The target is a DUF3244 domain-containing protein from Bacillota, and the site is a stretch of strands and loops near the C-terminal end of the sequence shown. The binder is a nanobody, numbered sequentially along its chain. All structures and outcomes here are computed predictions, and no binding has been measured.

Target sequence: MKKLGFACILCFSLALLNACGNATFNGSSTGNDTQFIMEYSILNTSDHRAMPLKTGDVIDTTVVSDDGSVDIQVENSEGEQIYSETDVPTSEFEIVISQDDTYTFTVTGHRAKGSVSFVNR

Starting nanobody: QVQLQESGGGLVQSGGSLRLSCAASRNISEALAMGWYRQAPGNQRELVASITSGGITNYVDSVKGRFTISRDIAENTVYLQMNSLNPEDTAVYYCKGEWLSGTVIVGYWGKGTQVTVSS

Modelled complex:
Amino acid sequence: MKKLGFACILCFSLALLNACGNATFNGSSTGNDTQFIMEYSILNTSDHRAMPLKTGDVIDTTVVSDDGSVDIQVENSEGEQIYSETDVPTSEFEIVISQDDTYTFTVTGHRAKGSVSFVNR
Amino acid sequence: QVQLQESGGGLVQSGGSLRLSCAASRNISEALAMGWYRQAPGNQRELVASITSGGITNYVDSVKGRFTISRDIAENTVYLQMNSLNPEDTAVYYCKGEWLSGTVIVGYWGKGTQVTVSS
């Protein structure tokens, strides 16, 4: 869903239009049932993706944090946060799934520059 | 969030020895397991050696008797002593540590250190 409507399109052109103060997302957000990948020159909002996963699935996670900060949350279908970290540094880690469920991966940026990748191996 | 830093790689002649070190930002006594993996060009990353919280070690067959994994809790560092090296041991070596984070196991990777064994 595009939250940056017509107001953000005009941010650079007219200083008198104050419908958009800062860009909230400039980059790409792609994914399917087995991966969720974001790359951004700025991320100042949240994006998410649901992935159906099974016990024993290993989610390879790669974070590049070049500027600002990024938070990561993973929730099961009941809203329980099975993983939650703020200001995640450039790193590589695995999240091991312990129950069959559909999980929502949420990436929240604070003027972030970089990338985040979740891949079910 | 846990960070792991490998060191001790380099170029060594066949038959030589190297000791790899892995410094961790989280207490390794809390880790469920620590391990060393390696990846040669064109190959998958493979387990080399592991050590559990209880001190139980495991090795891939190709390194048994030549490599020893150990840890120093006071220095918060895991080691891989590599003896009798041969060219087939050439790879990037990665440290991995597994910790419980909330209700899940999270495995963290180091950035790797190159080991090159010349004939």

The nanobody initially pairs backbone to backbone with a target strand: Ile105 with Val96, Gly107 with Glu94, and Trp109 with Glu92. Its Arg45 and Lys96 form salt bridges with target Glu92 and Glu94, respectively. Each candidate is made from and compared with the incumbent, the best design so far. Replacements are always in the nanobody.

Carrying Val104→Ala and Tyr108→Gly in CDR3, the complex is predicted to be far less stable. The original side chains pack against target Ile82 and Phe93, respectively, and the candidate has no reliable pose. Lost hydrophobic surface is a plausible cause, though the two effects cannot be separated.

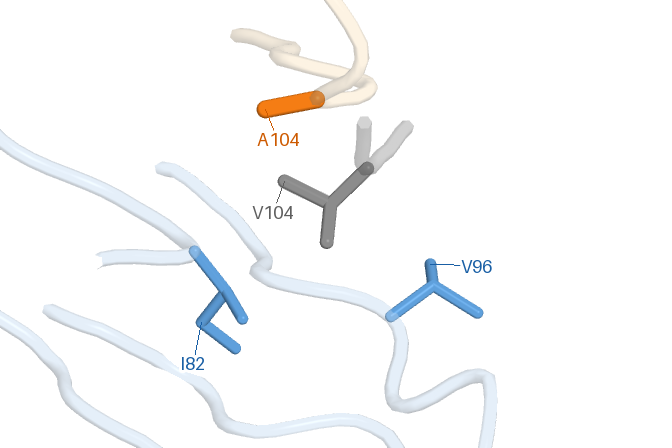
Val104→Ala overlaid on the earlier pose near target Ile82 and Val96, with the old side chain gray, the new one orange and target residues blue. Only one of the repeated predictions is pictured each time, with dashes for its possible hydrogen bonds; only those that persist from model to model count as bonds in the text.

With Gly102→Lys and Ile105→Val in CDR3, predicted affinity improves greatly. Gly102 has no lasting contact, whereas lysine lies against target Ile82, probably using its long aliphatic stem. Val105 preserves both the backbone bond and the packing with target Val96. Neither replacement can be credited alone, and both enter the incumbent.

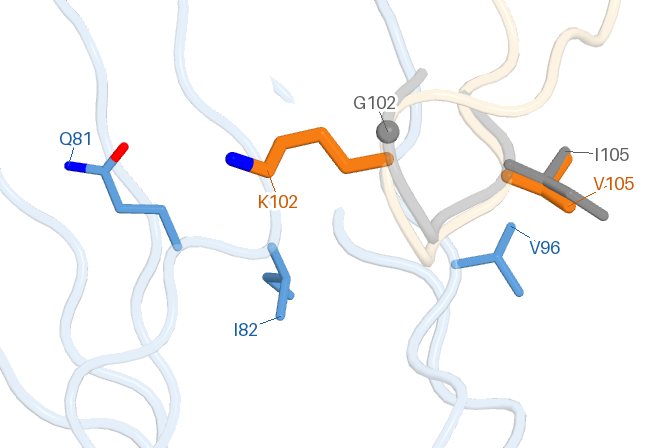
Gly102→Lys and Ile105→Val beside target Gln81, Ile82 and Val96.

For Lys102→Gly with Val104→Ile, the prediction is far worse. Both incumbent residues rest on target Ile82, and without them no dependable pose emerges. Glycine removes the lysine's packing, while isoleucine may fit less well than valine.

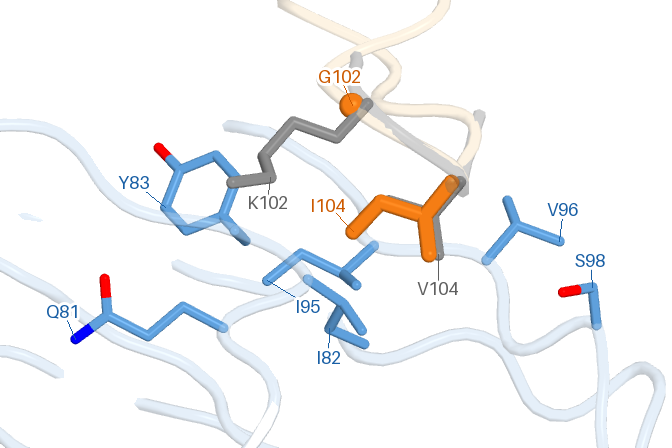
Lys102→Gly and Val104→Ile with target Ile82, Tyr83, Val96 and neighbors.

The Lys102→Arg, Val105→Pro candidate is expected to bind less well than the incumbent. Arginine extends the contact from target Ile82 to Gln81 and Ser84, and proline retains the backbone bond and packing with target Val96. These contacts do not explain the decline, although proline generally suits strands poorly.

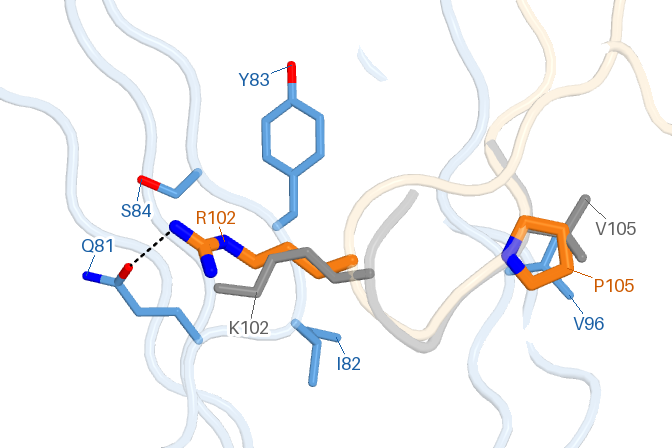
Lys102→Arg and Val105→Pro near target Gln81, Ile82, Ser84 and Val96.

With Ile28→Leu and Ala31→Ser in CDR1, the modelled complex appears more stable. Neither position touches the target consistently before or after, so any benefit is presumably indirect. Both replacements are carried forward.

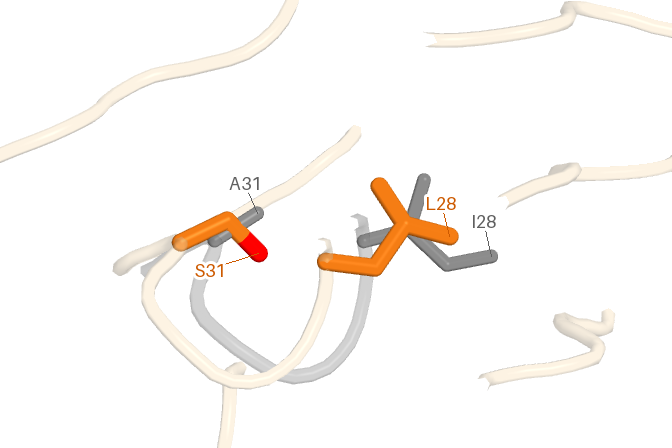
Ile28→Leu and Ala31→Ser, with no target residue close enough to draw.

Ser53→Asn in CDR2 lowers predicted affinity. Neither serine nor the larger asparagine makes steady contact with the target, leaving the loss unexplained. Serine stays.

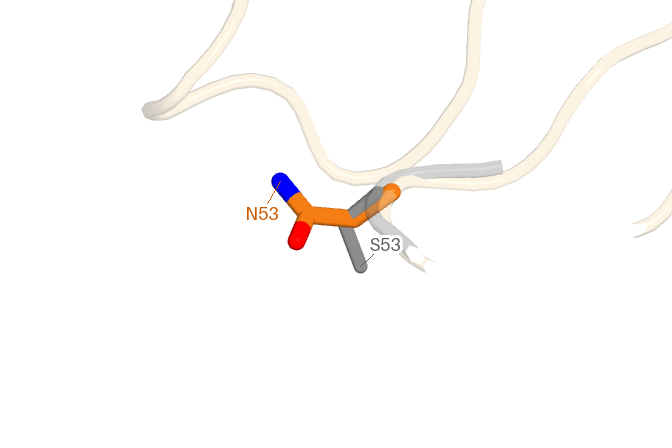
Ser53→Asn, with no target residue in range.

Ser101→Phe with Gly107→Tyr, both in CDR3, is computed to be far worse. Where serine grazes target Ile82 and Tyr83, phenylalanine packs on Tyr83. Tyr107 keeps the backbone bond and adds packing on target Glu94 and Val96. Nanobody Lys102 gains a salt bridge to Glu80, and Tyr108 a hydrogen bond to Tyr83. However, nanobody Lys96 loses its bridge to Glu94, and Gln1 loses its hydrogen bond to Tyr83 and packing on Phe93. The new contacts apparently fail to compensate.

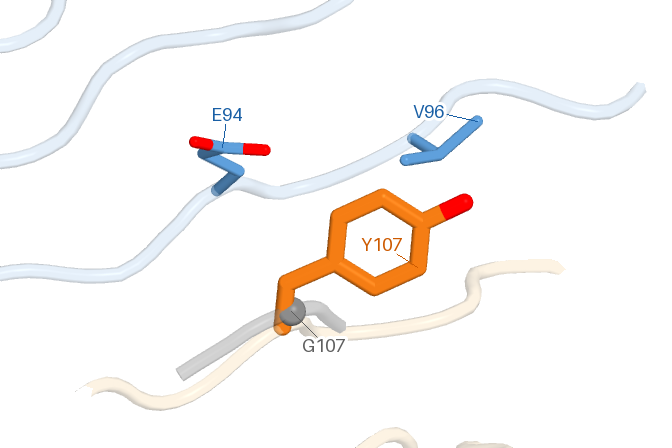
Gly107→Tyr beside target Glu94 and Val96.

The Gly107→Arg, Tyr108→Trp candidate is a far poorer binder in the prediction. Tryptophan packs on target Phe93 as tyrosine does. Arginine keeps the backbone bond, lies against target Glu94 and Val96, and forms a salt bridge with Glu94. Yet the bridge from nanobody Lys96 disappears, as do Gln1's contacts with Tyr83 and Phe93. A complementary charge may achieve little when it displaces an existing partner.

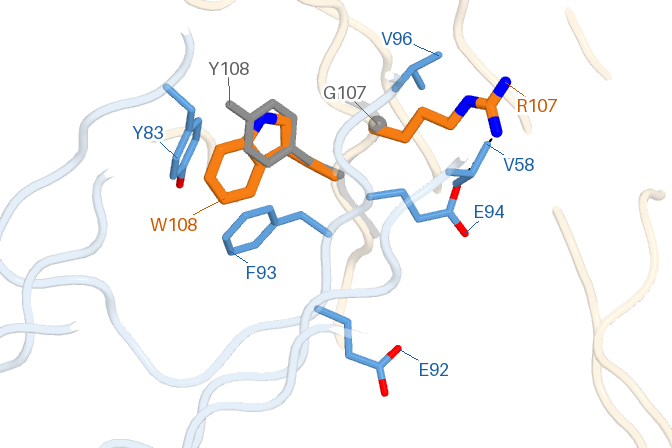
Gly107→Arg and Tyr108→Trp among target Tyr83, Phe93, Glu94, Val96 and neighbors.

Carrying Lys96→Ile and Val106→Pro in CDR3, the complex is predicted to be much less stable. No trustworthy pose is found. Isoleucine cannot replace lysine's salt bridge to target Glu94, and proline may distort the strand where valine packs on target Tyr83 and Phe93. Either could be responsible.

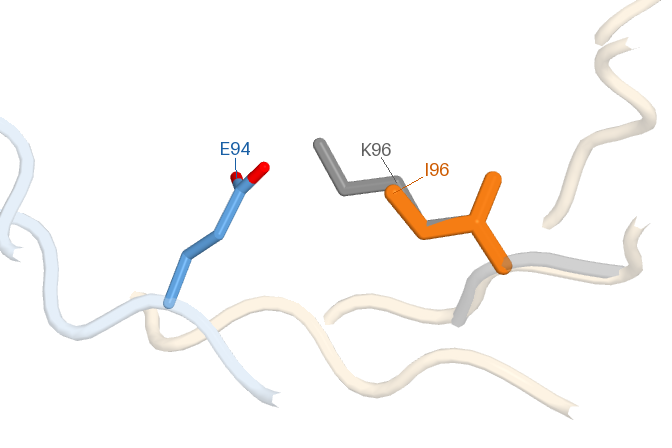
Lys96→Ile overlaid on the earlier pose beside target Glu94.

With Gly107→Tyr alone, predicted affinity falls sharply. The backbone bond survives and the ring packs on target Glu94 and Val96, but nanobody Lys96 again loses its salt bridge. This replacement is thus sufficient for a large loss, and it suggests that glycine leaves the room Lys96 needs to reach Glu94.

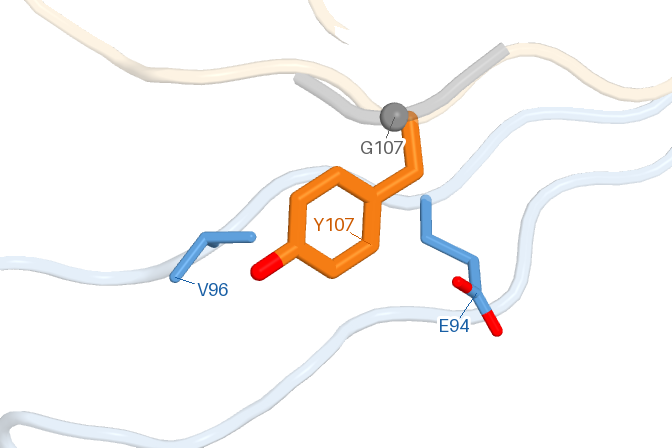
Gly107→Tyr next to target Glu94 and Val96.

For Ser101→Thr, the computed verdict is worse. Serine brushes target Ile82 and Tyr83, whereas threonine brushes only Ile82. The added methyl group brings no firm packing, and so small a contact change does not clearly account for the result.

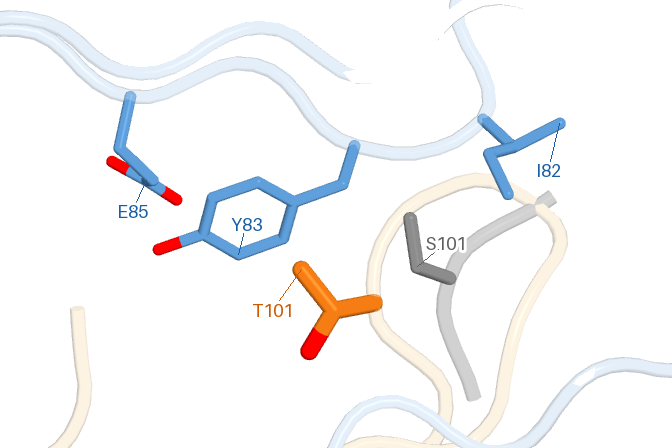
Ser101→Thr near target Ile82, Tyr83 and Glu85.

The Val105→Ala, Gly107→Leu candidate is expected to bind far more weakly. Both positions keep their backbone bonds, alanine still touches target Val96, and leucine adds packing on Glu94 and Val96. Nanobody Ser101 also settles against Tyr83. However, the salt bridges from nanobody Arg45 and Lys96 are lost, along with Trp109's packing on Glu94. This fits crowding at position 107, though alanine may contribute.

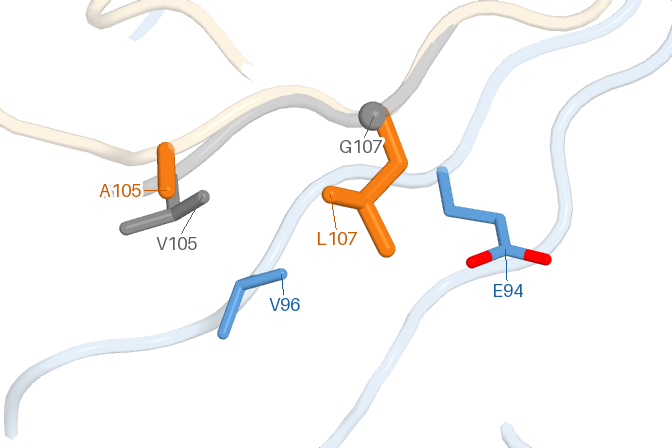
Val105→Ala and Gly107→Leu beside target Glu94 and Val96.

With Thr103→Leu and Gly107→Asp in CDR3, the modelled complex appears far less stable. Threonine only skims target Ile82 and Ser98, glycine bonds to the Glu94 backbone, and the candidate cannot be placed with confidence. Aspartate would bring both bulk and like charge next to Glu94, but its effect is not isolated.

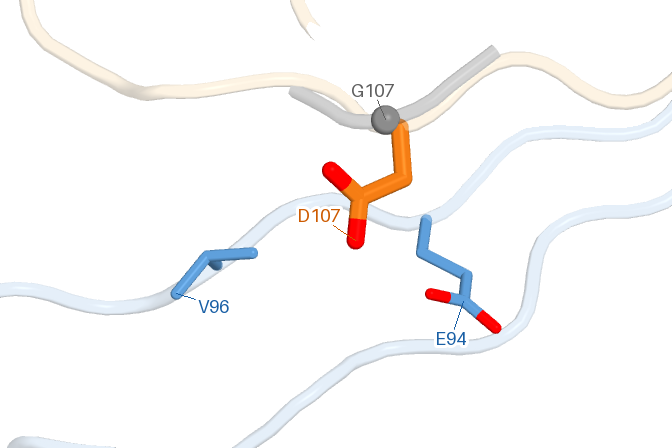
Gly107→Asp near target Glu94 and Val96.

Val106→Leu greatly reduces predicted affinity. Valine packs on target Tyr83 and Phe93, while leucine keeps Tyr83 but trades Phe93 for Ile95. Both side chains are hydrophobic, so shape seems to matter: the compact, beta-branched valine probably suits the strand and its aromatic neighbors better.

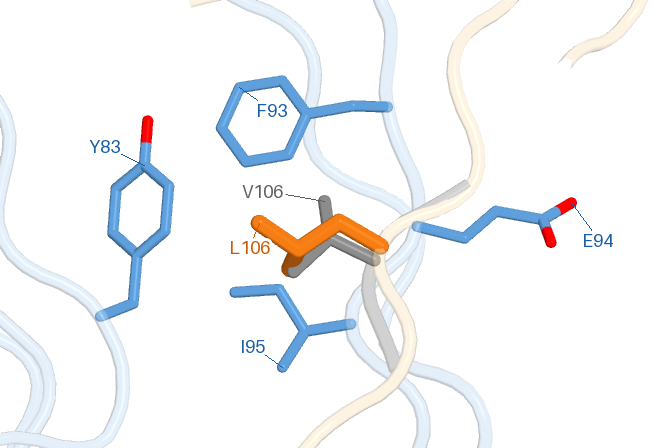
Val106→Leu among target Tyr83, Phe93, Glu94 and Ile95.

For Thr52→Asp in CDR2, the prediction is better. The replacement adds a negative charge, but neither residue has a persistent target contact, so the interface offers no explanation. Asp52 joins the incumbent.

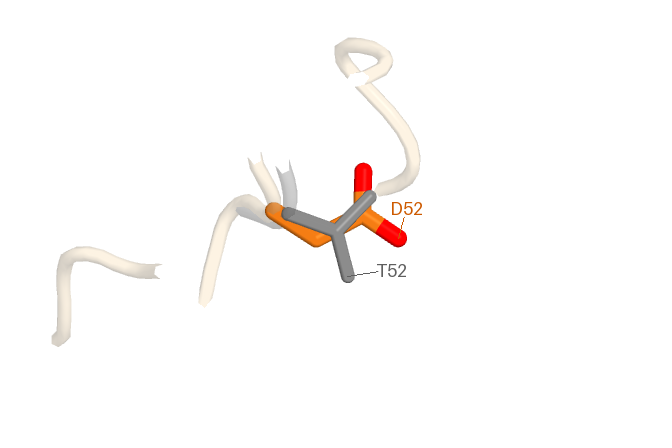
Thr52→Asp, with no target residue near enough to show.

The Thr103→Asn candidate is predicted to be a weaker binder. Threonine lightly touches target Glu80, Gln81, Ile82 and Ser98. Asparagine instead hydrogen-bonds to Glu80, while nanobody Lys102 loses its packing on Gln81. The new bond, which must compete with water, may not repay that loss.

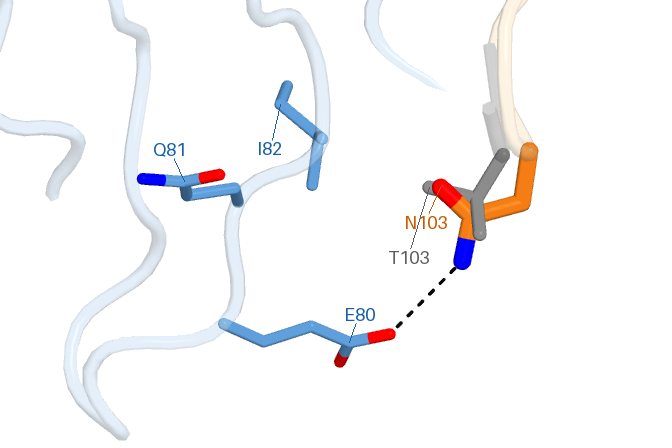
Thr103→Asn beside target Glu80, Gln81 and Ile82.

Carrying Val106→Asn, the complex is computed to be far less stable. Valine's packing on target Tyr83 and Phe93 gives way to an uncertain pose. A polar amide is a poor match for this hydrophobic patch, and like leucine it lacks valine's beta branch.

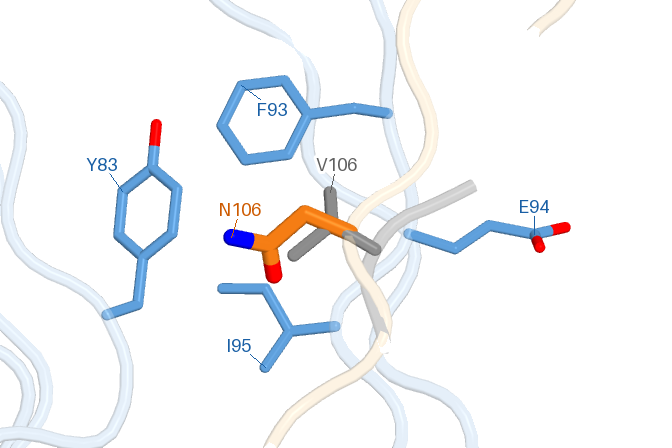
Val106→Asn among target Tyr83, Phe93, Glu94 and Ile95.

With Lys96→Gly and Val104→Leu, predicted affinity drops steeply. No convincing pose remains. Glycine cannot form lysine's salt bridge to target Glu94, and leucine alters the shape presented to target Ile82, but their shares in the loss are unknown.

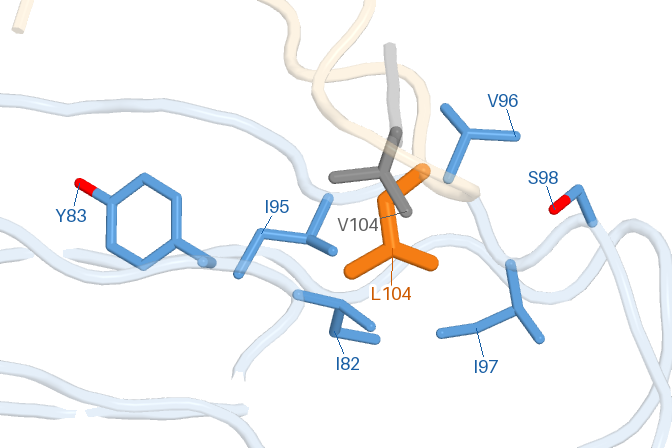
Val104→Leu near target Ile82, Tyr83, Ile95, Val96 and neighbors.

The best design overall carries Ile28→Leu, Ala31→Ser, Thr52→Asp, Gly102→Lys and Ile105→Val. It has a confidently modelled interface and is predicted to bind far better than the starting nanobody.

Final nanobody: QVQLQESGGGLVQSGGSLRLSCAASRNLSESLAMGWYRQAPGNQRELVASIDSGGITNYVDSVKGRFTISRDIAENTVYLQMNSLNPEDTAVYYCKGEWLSKTVVVGYWGKGTQVTVSS

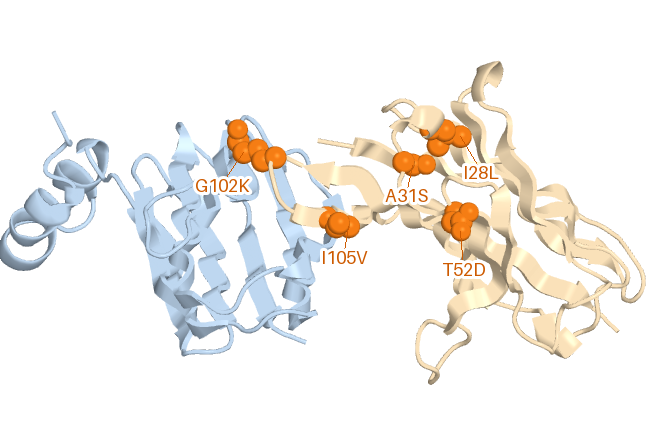
The final complex, with the target pale blue, the nanobody pale orange and side chains that differ from the start as orange spheres.

Against this target, the predictions favor a binder that pairs with the Glu92–Val96 strand through Val105, Gly107 and Trp109, with the positive side chains of Arg45 and Lys96 meeting target Glu92 and Glu94. The target's aromatic patch is best served by a compact valine at 106, against Tyr83 and Phe93, with Tyr108 also on Phe93 and Gln1 touching both. Near target Ile82, the favored arrangement is Val104 with a long Lys102 lying along Gln81 to Ser84, and small polar Ser101 and Thr103 alongside. Support for nanobody Lys96, Lys102, Val104, Val105 and Tyr108 comes from paired replacements and is therefore less certain.

The predictions argue against leucine or asparagine at 106, against proline in the pairing strand (tested only in pairs), and most consistently against a side chain at 107, where added packing comes at the expense of the salt bridge from nanobody Lys96 to target Glu94.